Interviewer: The target is the phosphocarrier protein HPr from Mycoplasmatota: MKEATFSIHYPYGMHARPATVLVAKANTFKSRITLTYRGNAVNMKSIMGVMSQGIPAKTPFKVAAEGVDEEAAILAIAGAIEDINSNL

The starting nanobody, numbered sequentially along its chain, is: QVQLQESGGGLVQAGGSLRLSCAASGTSFIVLGYGWYRQAPGKERELVAGIRLSGKIKYADSVKGRFTISRDNAKNTVYLQMNSLKPEDTAVYYCAVHTLILGTSWELYNYWGQGTQVTVSS

Folding the sequences together gives this model.
């Protein structure tokens, strides 16, 4: 299992646009991917699960990946979050 | 820990060229993206150019066609080729390096260079 801590810097937090990007990315991996916020764990491959968390901007959440491609999954999610957070 | 080494600034006449570089070194990190920012006296820091791990590039409108960002992933180094320089380009230029730190838990972290002065005279 690999895990990482992220935050969304987009002003509206984890709303539909960033959630759609992250869920799509998560669905490209075989690993089980879990998003945990304030002790509530959801399947990161589920758009409804991710959006239900209501994660505000600049607020930490944890992503854990478990499976054959767990490191690649965390790296890809990190890259997607970097795209979301950056003016790049 | 990541350390940045910037170089390439200086004084140049209008129409001239400069090449900035910024090398990231350290252990247990992956670069997700690079940015060059600048800050002129009395102004806010602004993005000049950025390049992501994917190769996606963005430029400020004021430098398009004159500046080129590039990188060498093997050296964790980003470059800014600045051509056709104008007095309005005078600023302190900062390297920003966006990283994934590979500790017990993996985390995003952004590093900033100390800045290098670019001065373009008429």
């Amino acid at each position: 299992m690999k895990e990482a801590t992220f935050s969304i810097h987009y002003p509206y937090g984890m709303h539909a646009r960033p959630a759609t990007v992250l869920v799509a990315k998560a669905n490209t991996f075989k690993s089980r991917i879990t998003l945990t916020y304030r002790g509530n764990a959801v399947n990161m491959k589920s758009i409804m699960g991710v959006m239900s968390q209501g994660i505000p901007a600049k607020t930490p959440f944890k992503v854990a990946a478990e499976g054959v491609d767990e490191e690649a999954a965390i790296l890809a999610i990190a890259g997607a979050i970097e795209d979301i957070n950056s003016n790049l | 820990q990541v350390q940045l080494q910037e170089s390439g600034g200086g004084l140049v006449q209008a129409g001239g060229s400069l090449r900035l570089s910024c090398a990231a070194s350290g252990t247990s990190f992956i670069v997700l993206g690079y940015g060059w920012y600048r800050q002129a006296p009395g102004k806010e820091r602004e993005l000049v150019a950025g390049i992501r791990l994917s190769g996606k590039i963005k430029y400020a409108d004021s430098v398009k066609g004159r500046f080129t960002i590039s990188r060498d992933n093997a050296k964790n180094t980003v470059y800014l080729q600045m051509n056709s320089l104008k007095p309005e380009d005078t600023a302190v230029y900062y390297c920003a390096v966006h990283t994934l730190i590979l500790g017990t838990s993996w985390e995003l972290y952004n590093y900033w260079g100390q800045g290098t002065q670019v001065t373009v005279s008429s």

Designer: All structures and binding effects here are model predictions, and experiments might show something different.

Interviewer: What does G55E do in the binder's CDR2, where the glycine has no stable contact with the target?

Designer: The mutant is predicted to bind about as well as the starting design, which remains the reference, our best design so far. The glutamate finds no lasting partner either, which probably explains the tie.

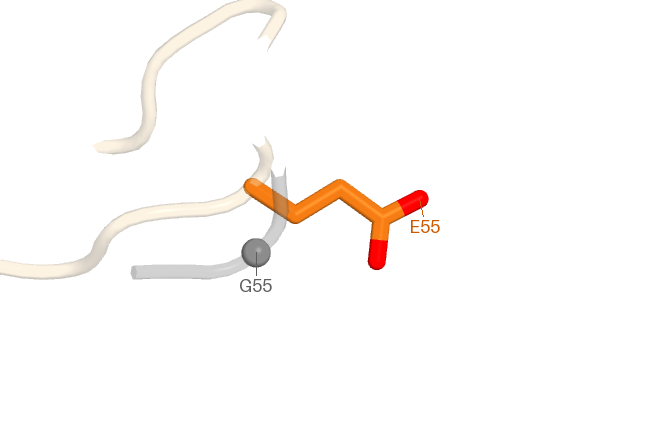
G55E is shown with the old residue gray and the new one orange; target residues, blue in close-ups, are too distant to appear here. In every panel, a dashed line is a polar contact in that particular model; the description keeps to bonds found in a majority of the models.

Interviewer: In CDR3, L100 rests against the target's L75 and A78. What about L100W?

Designer: The calculation strongly disfavors it. No reliable bound arrangement emerges, perhaps because the bulky indole cannot fit where leucine meets the helix.

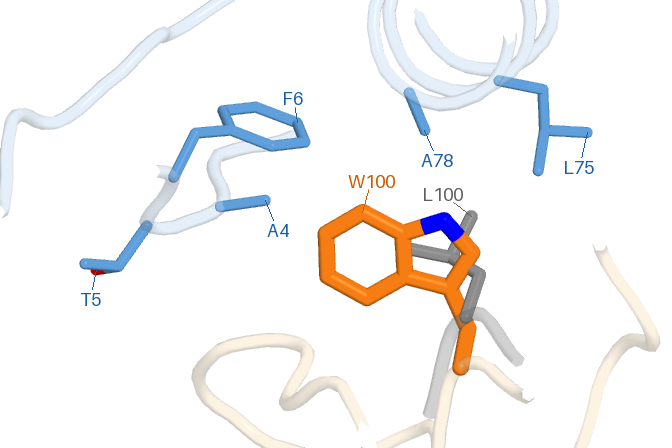
L100W is shown with target A4, T5, F6, L75 and A78.

Interviewer: And L53I, at a CDR2 leucine with no persistent target contact?

Designer: It is predicted to bind better and becomes the reference. Isoleucine only grazes target L75 and G79, but its neighbors gain contacts: R52 with target E82, K56 with target D83, and S54 through a hydrogen bond to D83. Binder W106 loses its contact with target A4 and its backbone hydrogen bond to T5. Branching nearer the backbone may settle CDR2 against the helix.

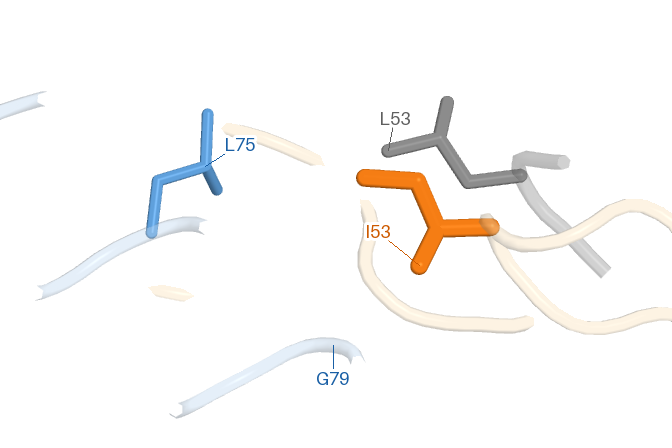
L53I appears beside target L75 and G79.

Interviewer: W106 in CDR3 lies against target K2, E71 and I74, and its backbone hydrogen-bonds to that of E3. How does W106G fare?

Designer: By the score, it is far inferior. The backbone bond survives and binder S105 now touches target E3, but the tryptophan's packing is gone. Backbone pairing alone seems insufficient here.

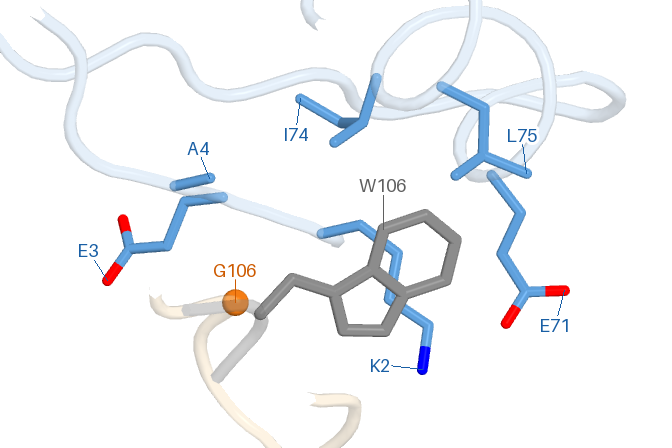
W106G is shown among target K2, E3, A4, E71, I74 and L75.

Interviewer: What happens with K56G, given that this CDR2 lysine touches target D83?

Designer: The calculation has no real preference, so the reference stands. Glycine makes no steady contact, suggesting that the lysine contributes little in this design.

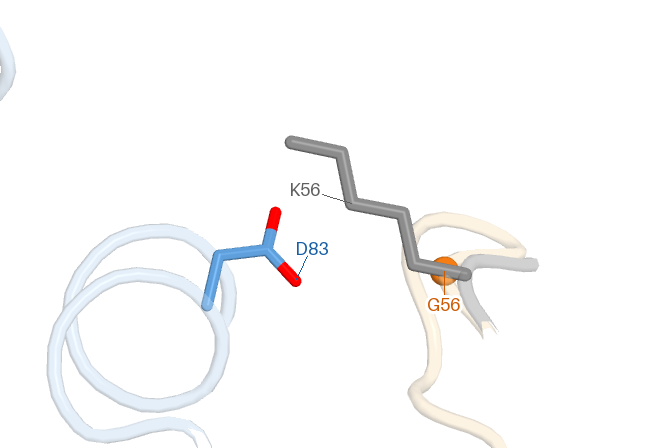
K56G is drawn with target D83.

Interviewer: L32 in CDR1 sits against target A78 and E82. What does L32F do?

Designer: That mutant is predicted to bind worse. The ring touches target A78 and G79, leaving E82. Binder K58, L100 and W106 gain packing, but S54 and K56 lose hold of target D83. The larger side chain may nudge the binder away from that aspartate.

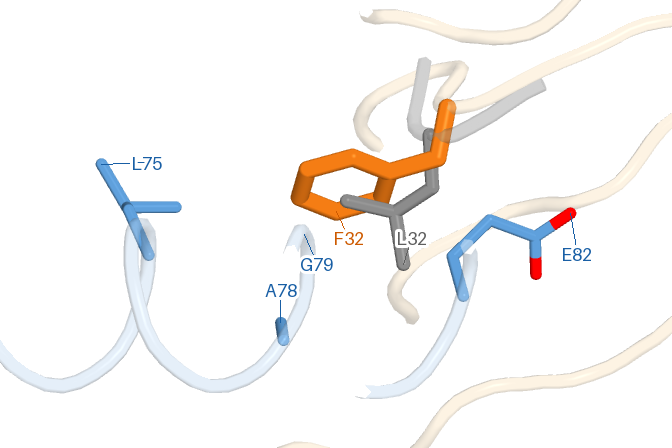
L32F is shown with target L75, A78, G79 and E82.

Interviewer: Back at the tryptophan covering target K2, E71 and I74, what about W106K?

Designer: It is heavily disfavored by the calculation, and the binder has no dependable placement. Although lysine could in principle pair with target E71, a flexible charged chain is probably a poor substitute for a broad ring.

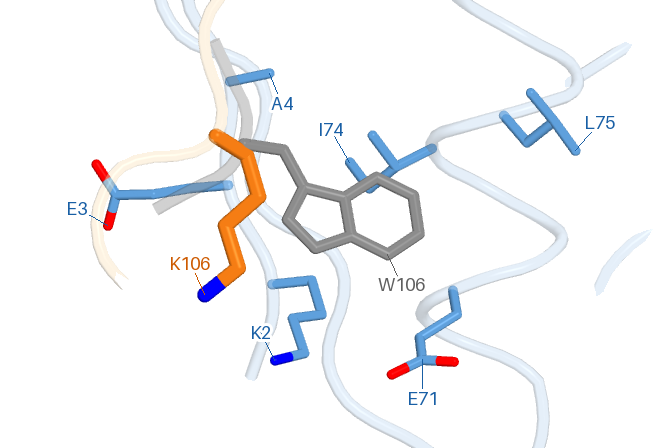
W106K is laid onto the reference pose, with target K2, E3, E71 and I74.

Interviewer: And W106F, against those same residues?

Designer: It is about level by the score, and the reference keeps tryptophan. Phenylalanine preserves the packing on target K2, E71 and I74 and the backbone bond to E3, so a smaller aromatic ring appears sufficient.

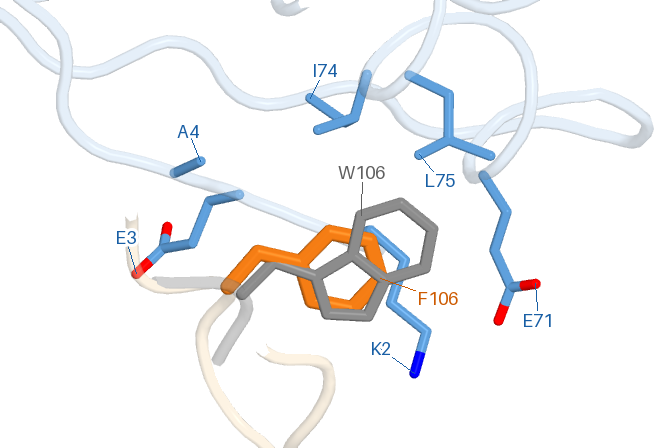
W106F appears with target K2, E3, E71 and I74.

Interviewer: I51 in CDR2 just brushes target L88. How does I51F compare?

Designer: The calculation disfavors it. Phenylalanine still only brushes L88. Binder K58, L100 and W106 gain packing, while R52 loses target E82, and S54 and K56 lose target D83. The effect looks indirect, possibly a shift of CDR2 to accommodate the ring.

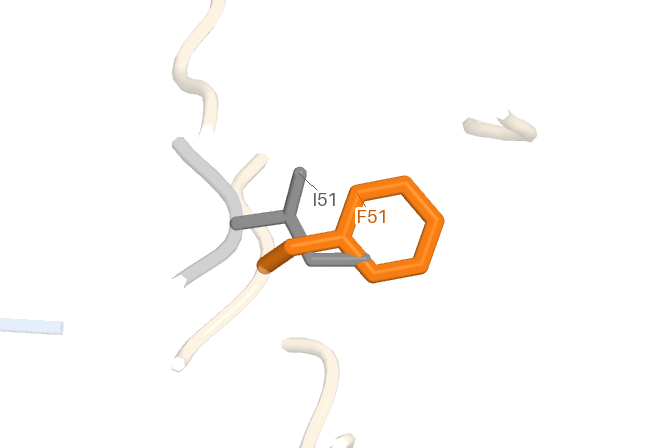
I51F is shown with no target residue near enough to draw.

Interviewer: S54 in CDR2 hydrogen-bonds to target D83. What comes of S54R?

Designer: Predicted binding is much worse, with no trustworthy bound structure. Arginine's charge complements aspartate, but its length may be unworkable where a short hydroxyl already reaches.

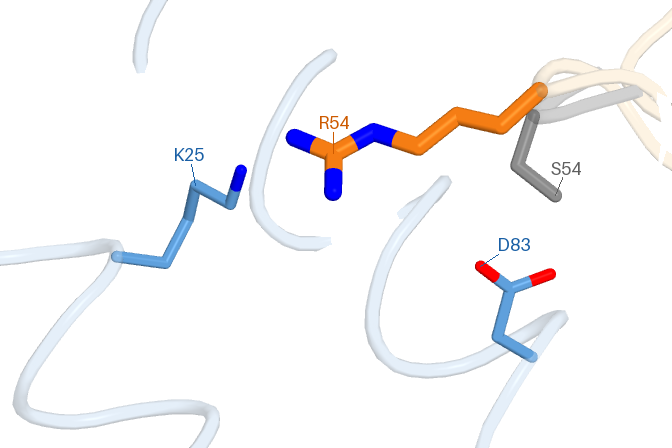
S54R is laid onto the reference pose, with target K25 and D83.

Interviewer: Binder R52 forms a salt bridge with target D83 and touches E82 and L88, while H98 in CDR3 touches and hydrogen-bonds to target E82. What about R52N/H98R?

Designer: The pair is inferior by the score. N52 hydrogen-bonds to D83 and still touches L88, and R98 makes a salt bridge with E82. Against target L88, binder K58 gains contact and L47 loses it. The new salt bridge may not repay the lost one, but neither replacement can be blamed separately.

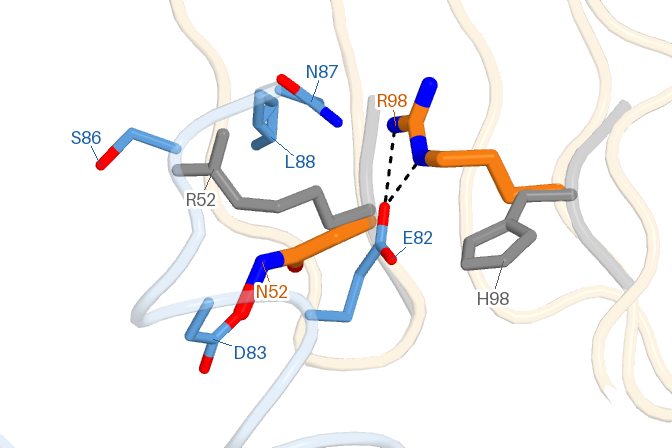
R52N/H98R is shown with target E82, D83, S86, N87 and L88.

Interviewer: What does W106P do, where tryptophan packs against the target and pairs with the backbone of its E3?

Designer: This mutant is predicted to bind far worse. No convincing complex forms, plausibly because proline lacks both an aromatic face and the backbone NH used in strand pairing.

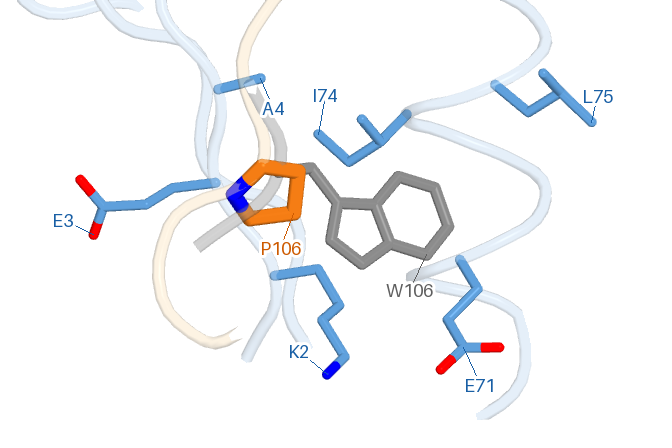
W106P is laid onto the reference pose, with target K2, E3, E71 and I74.

Interviewer: Binder L100 leans on target L75 in the current reference. How about L100Y?

Designer: It is far inferior by the score, and its position on the target is uncertain. Together with the tryptophan result, this suggests that the site has room for leucine but not for a large aromatic group.

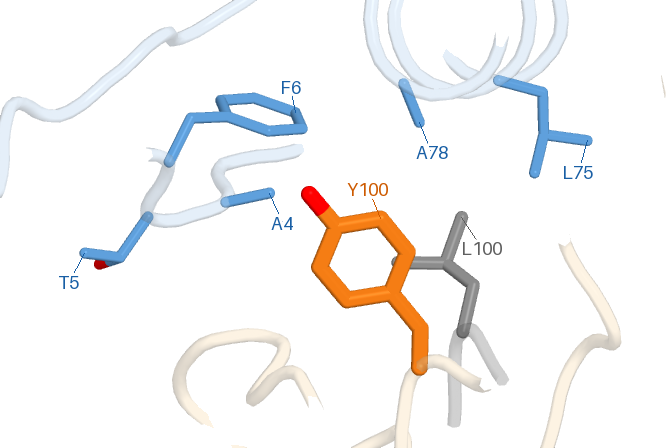
L100Y is drawn with target A4, T5, F6, L75 and A78.

Interviewer: G50 in CDR2 scarcely reaches target L88. What follows from G50T?

Designer: Predicted binding is essentially unchanged, and glycine stays. Threonine and binder H98 now meet L88, while binder L47 and R52 lose it. The gains and losses may simply cancel.

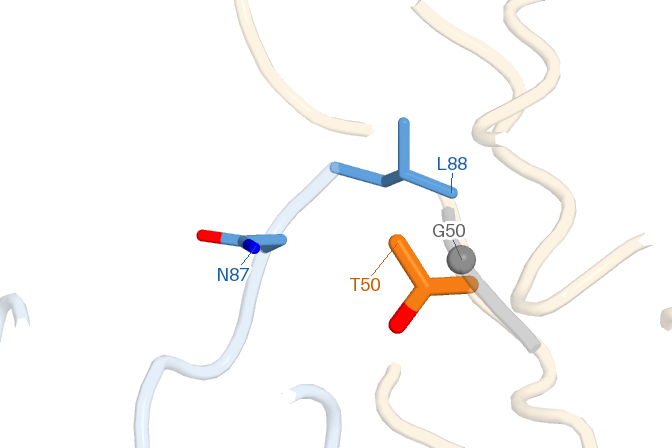
G50T appears beside target N87 and L88.

Interviewer: L108 in CDR3 contacts target F6. What about L108V?

Designer: The calculation favors it, so it joins L53I in the reference. Valine keeps the F6 contact. Binder S105 gains a hydrogen bond to the backbone of target E3, W106 regains target A4, and H98 reaches target L88. The shorter side chain may let CDR3 lie closer to the strand.

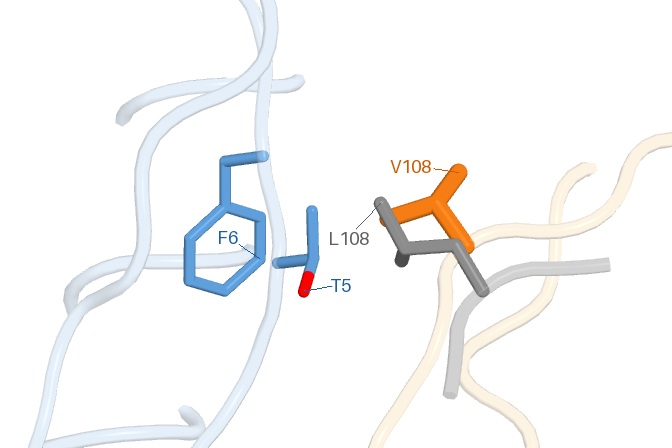
L108V is shown with target T5 and F6.

Interviewer: Y34 in CDR1 grazes target L88, and K58 in CDR2 rests against it. How does Y34S/K58R fare?

Designer: It is superior by the score, and both replacements enter the reference. S34 still hardly touches L88. R58 keeps its L88 contact and hydrogen-bonds to both the backbone and side chain of target S86. Arginine's several donors could explain the gain, although the serine's share cannot be separated.

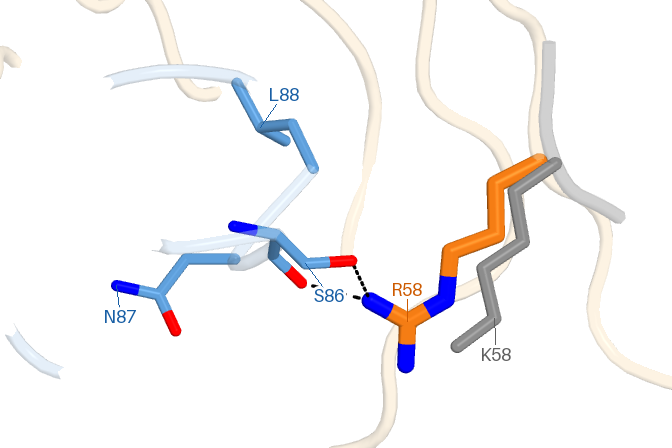
K58R is shown with target S86, N87 and L88.

Interviewer: G35 in CDR1 skims target L88. Binder R52 touches target E82, D83 and L88, with a salt bridge to D83 and a hydrogen bond to the L88 backbone. What does G35R/R52Y do?

Designer: It is predicted to bind worse. R35 forms a salt bridge with E82, and Y52 lies against target E82 and S86. Binder K56 gains a hydrogen bond to target N87, and L100 touches target L75. However, D83 loses its salt bridges from binder positions 52 and 56, and hydrogen bonds disappear from binder Y37 to target N87 and from R58 to the S86 side chain. Those losses probably outweigh the gains, though neither replacement is tested alone.

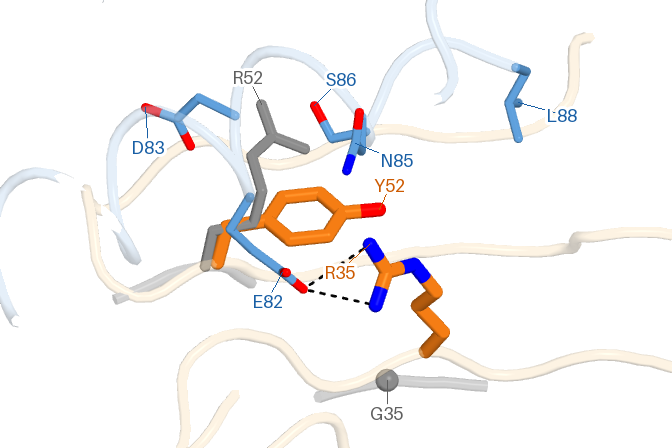
G35R/R52Y is drawn with target E82, D83, N85, S86 and L88.

Interviewer: Which design comes out best overall?

Designer: The one carrying Y34S/L53I/K58R/L108V, which is predicted to bind far better than the start and has a confidently modelled interface: QVQLQESGGGLVQAGGSLRLSCAASGTSFIVLGSGWYRQAPGKERELVAGIRISGKIRYADSVKGRFTISRDNAKNTVYLQMNSLKPEDTAVYYCAVHTLILGTSWEVYNYWGQGTQVTVSS

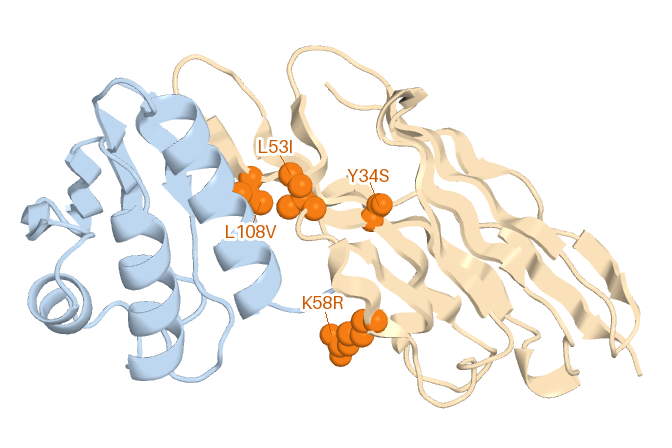
The final complex shows the target in pale blue and the binder in pale orange, with side chains that differ from the start as orange spheres.

Interviewer: What does this target want from a binder?

Designer: Along the target's first strand, the predictions favor backbone pairing of CDR3 with E3 and T5, supported by an aromatic residue at binder position 106. Tryptophan or phenylalanine serves there, while glycine, lysine and proline are strongly disfavored. Beside target F6, valine is preferred to leucine at 108.

Near the helix at target L75 and A78, they favor moderate aliphatic side chains: binder L32, I53 and L100, with the untested I30 also in contact. The target's acidic E82 and D83 take hydrogen bond donors and positive charge from binder R52, S54 and H98, while K56 looks dispensable where tested. The target's tail, S86 to L88, is held by binder R58 together with framework Y37 and L47.

The predictions argue against the aromatic replacements tried at binder positions 32, 51 and 100, and against arginine at 54. Both double mutants that give up R52 are also disfavored despite a new salt bridge, so a fresh contact is best judged alongside what it displaces.